An isoleucine on an exposed loop, flanked by glutamates and an arginine, marks the binding site on this target, an AbiEi antitoxin C-terminal domain-containing protein from Pseudomonadota. The binder was a helical miniprotein of 65 residues.

Target sequence: MRRVGAGAYVPVQLDLLEARQVVQDPWILVPTLFSPCYIGGRTAAEHWDLTEQIFRDVLVYTARAIPSRTVERQGAIFTLRHIKEELIFGTKTVWRGHTRVAVSDVHRTIIDMLADPTVGGGIQHVSECFANYLQRKDADPRALIEYALKNGNGAIFKRLGFLAERHEKGRYIAREAARHLTKGHAKLDPSLSCPRLVTRWRLRVPESWAQEKHD

Starting binder: SRRRRIRRFRRLYRRFKRLFAEAKSAAERQRILARFKRAILKRFKDPEDQRRMIAAIRRVYAGYQ

Modelled complex:
Amino acid sequence: MRRVGAGAYVPVQLDLLEARQVVQDPWILVPTLFSPCYIGGRTAAEHWDLTEQIFRDVLVYTARAIPSRTVERQGAIFTLRHIKEELIFGTKTVWRGHTRVAVSDVHRTIIDMLADPTVGGGIQHVSECFANYLQRKDADPRALIEYALKNGNGAIFKRLGFLAERHEKGRYIAREAARHLTKGHAKLDPSLSCPRLVTRWRLRVPESWAQEKHD
Amino acid sequence: SRRRRIRRFRRLYRRFKRLFAEAKSAAERQRILARFKRAILKRFKDPEDQRRMIAAIRRVYAGYQ
């Protein structure tokens, strides 16, 4: 029964809920707020079905100066990372309604999360995304190596090789990564205690990762 | 398989409830509901499964209002 004036009341909050459909896709704000930019990290991982996780924020790489690492607009939360404009490559255009939005392609998404596991939701989640990547028809080991070289972060090949050797489909990637190891040691995840050295990869890992069996 | 679909939805549903409980405004709760509806429609192809799953998250939303 309808309730306008007839003695029964329809809750106004349900009508307001439907009237707010436009604000429900924060991706459409990204080009206006942050260009030159692309959506990346865990947000792109969700887009490419590398994960079933759903995150509260939209992770954006931007060439603009970022006075704050987090921006809220229209109730949407954006987590920002600065990137030099010359390092904006390996992206695809995705339409959201009438808005073109740049997103890292599936290969770039993996490389960005290996460059900084925190943008991927931590190394455990990154490793799961990488395992799913290897099962894709469009997995491209040569593209991964090329993107890692263009990025220039020395930790990428150490992390990539360590994760890749754990998979049969990762053998070529692991072999190629071993050819590009930089001097010094990196942590598998800088946000974690990494007391164990994996000498082959010049990589310090958490205790649980040092004893994990290959996939 | 049917067992795998049930496990996938259970994980999605737990994530929904966690984000929903952490939300700090009605606008945020609206966006969480809409986003999970889209995820259900994208990830589950059987229309009956979609209806049941959407009804489950709508019940959580309605009980909060």
């Amino acid at each position: 029964m309808r309730r306008v004036g007839a003695g029964a009341y329809v809750p106004v909050q349900l009508d307001l809920l439907e009237a707010r459909q436009v604000v429900q896709d924060p991706w459409i704000l990204v080009p206006t707020l942050f260009s030159p930019c692309y959506i990346g990290g865990r947000t792109a991982a969700e887009h490419w079905d590398l994960t079933e996780q759903i995150f509260r924020d939209v992770l954006v790489y931007t060439a603009r100066a970022i006075p704050s690492r987090t921006v809220e607009r229209q109730g949407a939360i954006f987590t920002l990372r600065h990137i030099k404009e010359e390092l904006i490559f390996g992206t695809k255009t995705v339409w959201r309604g009438h808005t073109r939005v740049a997103v890292s392609d599936v290969h770039r998404t993996i490389i960005d999360m290996l460059a900084d596991p925190t943008v991927g939701g931590g190394i455990q989640h990154v490793s799961e995304c990488f395992a799913n990547y290897l099962q894709r028809k469009d997995a491209d080991p040569r593209a991964l190596i090329e993107y890692a070289l263009k990025n220039g972060n020395g930790a990428i090949f150490k992390r990539l090789g360590f994760l890749a050797e754990r998979h049969e489909k990762g053998r070529y990637i692991a072999r190629e990564a071993a050819r590009h190891l930089t001097k010094g040691h990196a942590k598998l995840d800088p946000s974690l205690s990494c007391p164990r050295l994996v000498t082959r990869w010049r990589l310090r890992v958490p205790e649980s990762w040092a004893q994990e069996k290959h996939d | 398989s049917r067992r795998r679909r049930i496990r996938r939805f259970r994980r999605l549903y737990r994530r929904f409830k966690r984000l929903f409980a952490e939300a700090k405004s009605a606008a945020e709760r609206q966006r969480i509901l809409a986003r999970f509806k889209r995820a259900i429609l994208k990830r589950f192809k059987d229309p009956e499964d979609q209806r049941r799953m959407i009804a489950a998250i709508r019940r959580v939303y309605a009980g909060y209002q």

In the starting complex, that isoleucine, target I54, lay against binder L12 from helix 1 and F36, R35 and R43 from helix 2. Around it, basic binder side chains paired with the target's E46, D49 and E52, while binder E28 paired with target R56. All structures and outcomes here were predicted by computer, and none was checked in the laboratory. Each mutant was made from the current lead, initially the starting binder, and compared with it.

With L19R+R35E in place, predicted binding fell steeply. Binder L19 had rested on target R56, while R35 had formed a salt bridge with target E46 and touched I54 and F55. The mutant could not be placed reliably. Both swaps put a like charge beside a former partner, so repulsion was plausible at either position.

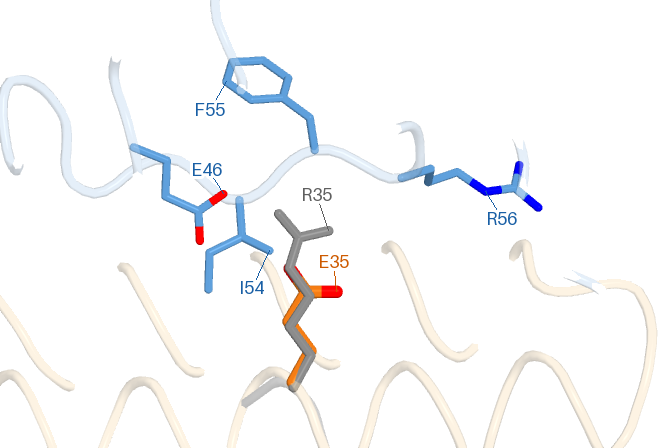
R35E overlaid on the lead's pose, with the old side chain gray, the new one orange and target E46, I54, F55 and R56 blue. Only one of the repeated predictions is pictured each time, with dashes for its possible hydrogen bonds; the description keeps to bonds found in a majority of the models.

After R8N+R31E, the binder was expected to bind far more loosely. Binder R8 had paired with target E52, and R31 had donated a hydrogen bond to the backbone of target G75. Asparagine lacks the charge for the first role and glutamate the donor for the second, although no dependable model emerged to show what replaced them.

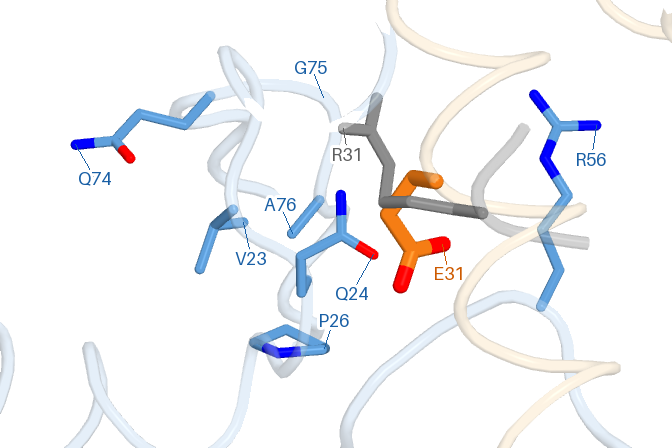
R31E near target V23, Q24, P26 and G75.

Between E28N+F36G and the current lead, the predicted advantage went to the lead. The swaps removed the charge facing target R56 and the ring lying on target I54, and left the binding geometry uncertain. Glycine may also have loosened helix 2, but these effects could not be separated.

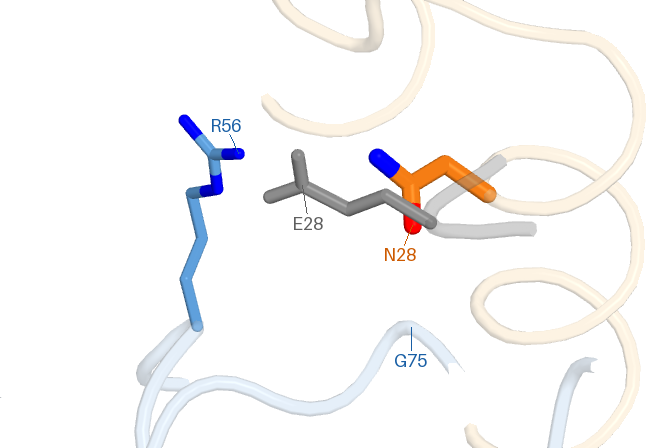
E28N beside target R56 and G75.

In the models, E22K+Q65M seemed to bind much less strongly than the current lead. Binder E22 had only grazed target R56, and Q65, at the binder's tail, had no lasting partner, so the contacts explained little. The mutant's position was unresolved; perhaps reversing a charge near R56 was costly in an already very basic binder.

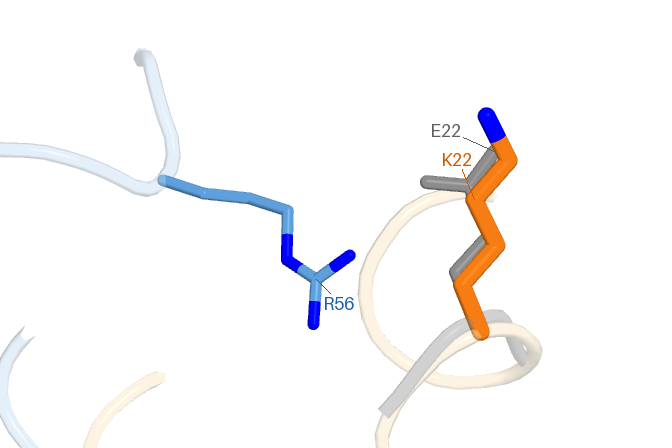
E22K overlaid on the lead's pose near target R56.

With E28Q alone, computed binding dropped sharply, and no clear binding mode remained. Glutamine is close to glutamate in size and can still form hydrogen bonds, but it is neutral. This made the swap especially informative: it suggested that the salt bridge to target R56, and so the negative charge itself, was what binder position 28 supplied.

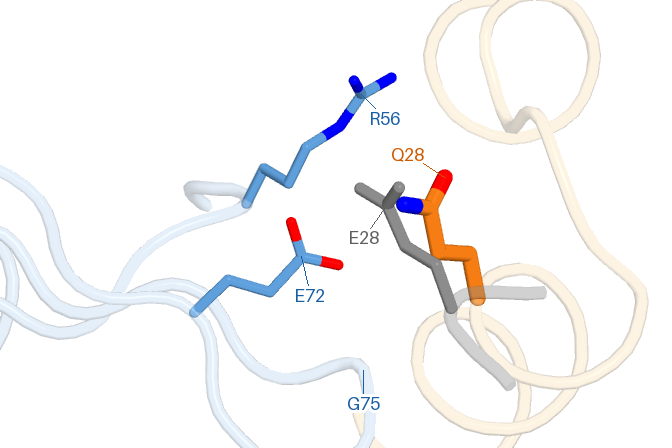
E28Q with target R56, E72 and G75.

After R43I, the modelled binder likely held on more loosely. Binder R43 had paired with target E46, hydrogen-bonded to the E52 backbone and lain along E52 and I54. No trustworthy placement was found for the mutant, but a short, branched hydrocarbon presumably could not replace arginine's reach and polar tip.

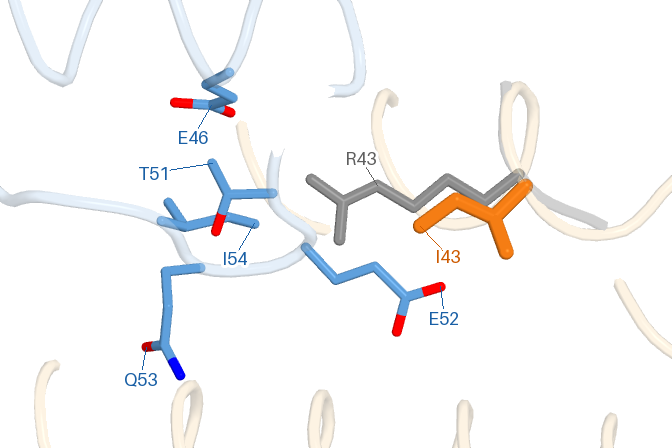
R43I overlaid on the lead's pose near target E46, E52 and I54.

R35F against the current lead came out in the lead's favor for predicted binding. Phenylalanine might in principle cover target I54 and F55, as binder R35 had, but it offers neither a charge for target E46 nor a donor for the F55 backbone. The complex became uncertain, suggesting that nonpolar contact alone was insufficient here.

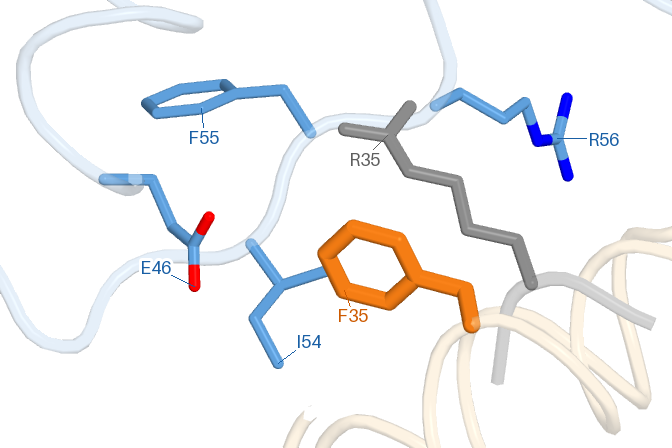
R35F beside target E46, I54 and F55.

The R15K+K42E mutant appeared, by computation, to bind far less strongly than the current lead. Binder R15 had hydrogen-bonded to the backbone of target I54, and K42 had engaged target D49 and the H47 backbone. An acid facing D49 was the more obvious suspect, but without a reliable structure or separate swaps, the shorter side chain at 15 could not be cleared.

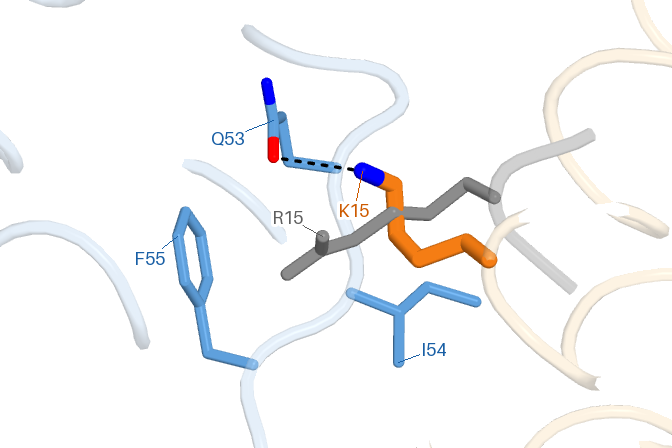
R15K next to target Q53, I54 and F55.

With E28R+Q30A in place, predicted binding fell a long way, and the binder had no well-defined position. Binder Q30 had made no consistent contact, whereas the swap at 28 set a positive charge opposite target R56. The result fit the reading from E28Q, though Q30A may have contributed.

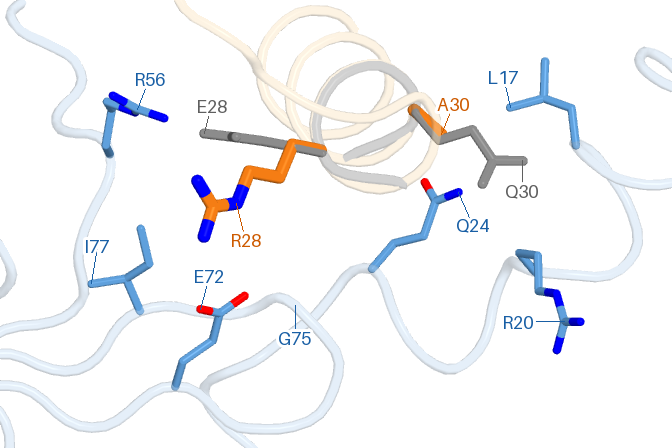
E28R+Q30A overlaid on the lead's pose, with target R20, Q24 and R56.

After F36A, the binder was expected to bind about as before, and the lead was kept. Alanine no longer reached target I54, and the binder shifted. Binder R15 traded its hydrogen bond to the target's I54 backbone for one to the E52 backbone and settled against Q53 and I54. Meanwhile binder R35 left target I54, and R43 lost its salt bridge to target E46. The rearrangement may have offset the missing ring.

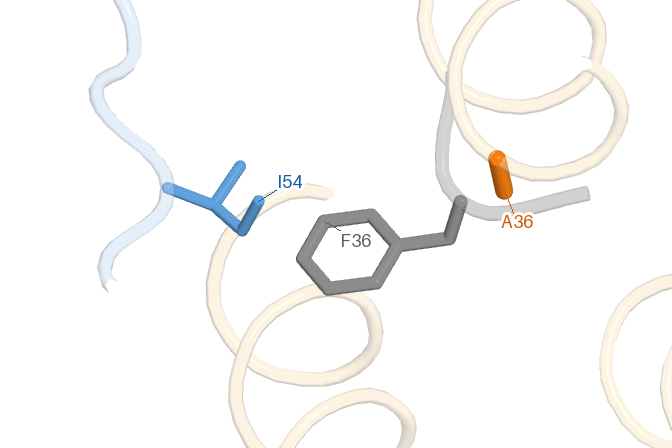
F36A beside target I54.

Comparing L33A+R38K with the current lead gave the lead the edge in computed binding, by a clear margin. Binder L33 had no regular partner, while R38 had hydrogen-bonded to the backbone of target Q24. Lysine might reach that backbone less well, or the binder might miss its leucine; the mutant's model was too uncertain to tell.

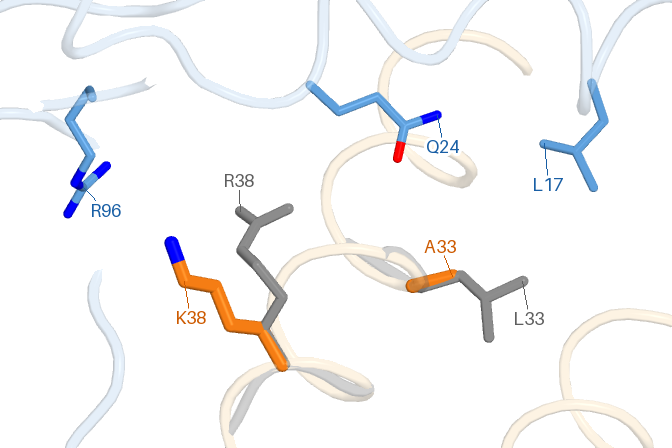
L33A+R38K overlaid on the lead's pose, with target L17, Q24 and R96.

It seemed from the prediction that R8H+A23W bound much more weakly than the current lead. Histidine, mostly neutral, would be a poor substitute in the salt bridge to target E52. Binder A23, in the loop between the helices, had just brushed target R56, and tryptophan could have crowded that spot. No convincing complex was available to settle the matter.

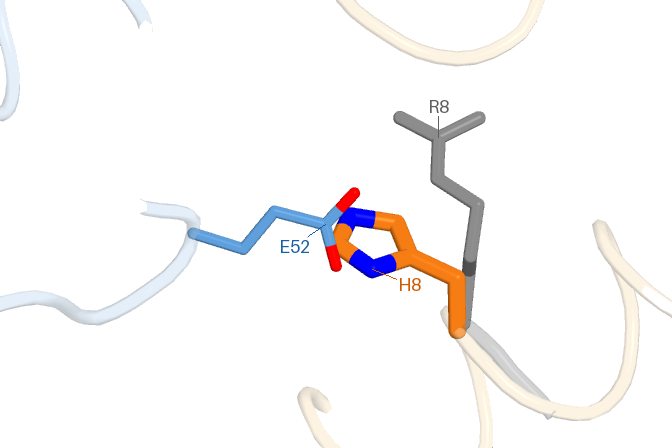
R8H overlaid on the lead's pose beside target E52.

With R43L in place, modelled binding declined and the binder's placement became doubtful. Leucine suits a helix better than isoleucine does, yet both lost ground. Their shared shortcoming was probably the lack of a long, positive, hydrogen-bonding side chain in the acidic surroundings of target E52.

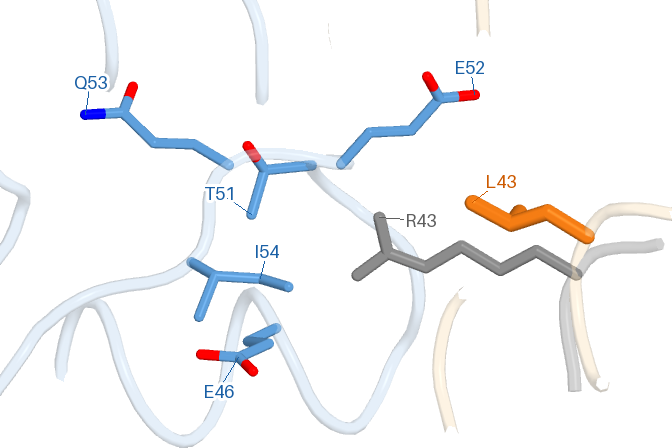
R43L near target E46, E52 and I54.

After L33E, predicted binding was essentially unchanged, and the swap was not carried forward. Neither side chain made lasting contact with the target, which may explain why so different a residue was tolerated. Elsewhere, binder A27 met target V22, and binder R43 gave up its salt bridge to target E46.

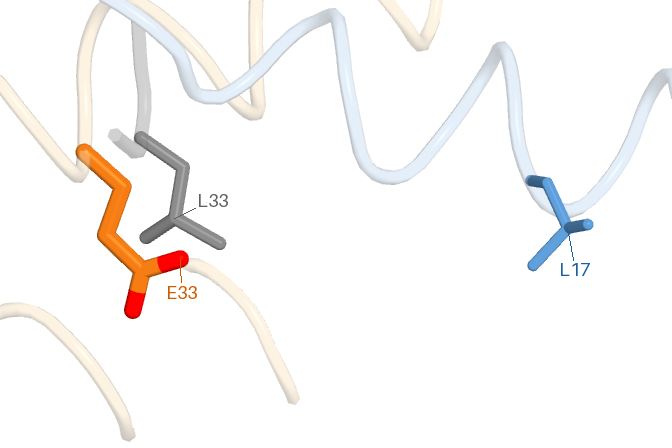
L33E with target L17.

Between R18E+R35K and the current lead, a large predicted advantage went to the mutant, which became the new lead. Binder K35 kept the salt bridge to target E46, the contact with I54 and the hydrogen bond to the F55 backbone, though it no longer lay against F55. Binder R15 gained a hydrogen bond to target Q53, the backbone of binder E22 gained one to target R56, and R43 parted from target E46. Binder position 18 had no stable contact before or after. Lysine may have fitted the site better, or E18 may have eased repulsion among the binder's many positive charges; neither swap was tried alone.

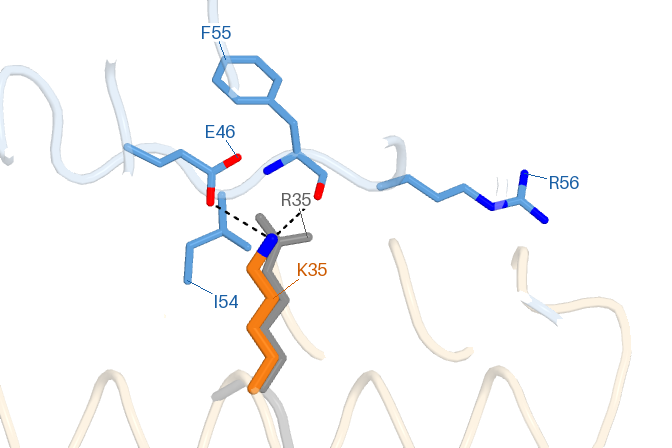
R35K beside target E46, I54, F55 and R56.

The F36K mutant appeared in the models to bind far less strongly than this new lead. Binder F36 had covered target I54, and its replacement left no credible arrangement of the pair. Since alanine had been tolerated, albeit in the earlier lead, the likelier problem was a charge forced against a nonpolar side chain, more than the loss of the ring.

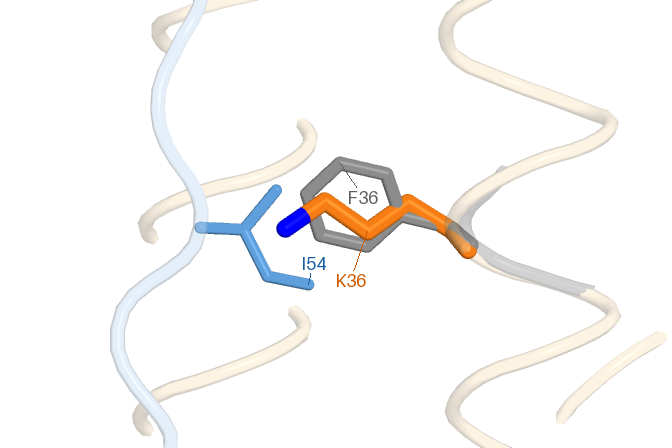
F36K overlaid on the lead's pose beside target I54.

With R31V in place, predicted binding rose substantially, and the swap was kept. In the current lead, binder R31 had stretched across target V23, Q24, P26 and A76 and hydrogen-bonded to the G75 backbone. Valine gave up that bond and nestled against V23, P26 and G75, while binder Q30 gained contact with target V22. A compact hydrophobic side chain probably suited this largely nonpolar patch better than a flexible, charged one.

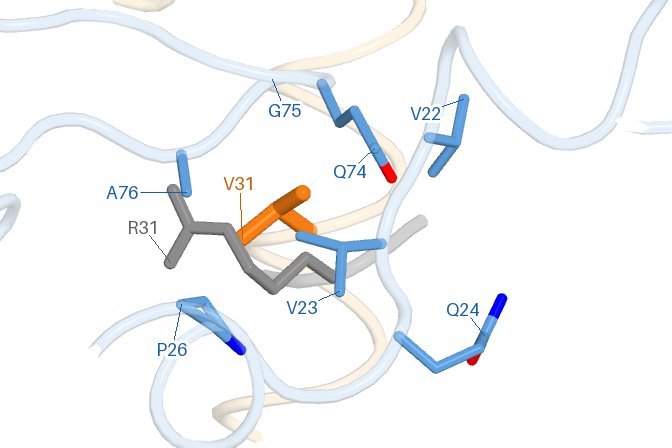
R31V among target V22, V23, P26 and G75.

The best design overall thus carried R18E+R31V+R35K and was predicted to bind far better than the start, with a confidently modelled interface.

Final binder: SRRRRIRRFRRLYRRFKELFAEAKSAAERQVILAKFKRAILKRFKDPEDQRRMIAAIRRVYAGYQ

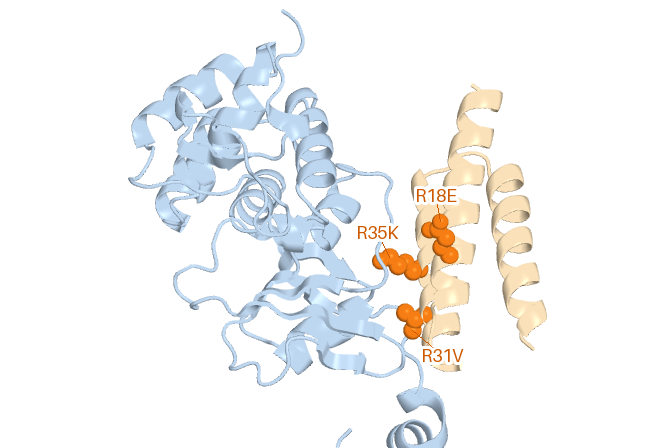
The final complex, with the target pale blue, the binder pale orange and the side chains changed by R18E+R31V+R35K as orange spheres.

Taken together, the predictions favored a binder that surrounded target I54 with nonpolar surface and matched the charges around it. Binder L12, F36 and the stems of K35 and R43 supplied that surface. Position 35 did best with a positive side chain able to reach target E46 and the F55 backbone, specifically lysine accompanied by binder E18. Position 43 favored arginine along target E52, position 28 a glutamate opposite target R56, and position 31 a small hydrophobic residue against target V23 and P26. Binder R8 and R11 at target E52, R15 at target Q53 and I54, R38 at target Q24 and K42 at target D49 completed the polar rim, although none was tested in isolation.

The models disfavored neutralizing or reversing the charge at binder position 28, putting purely hydrophobic residues at 35 or 43, and placing lysine at 36. Even where a side chain lay on a nonpolar part of the target, its charged tip could be worth keeping if it had a complementary partner nearby.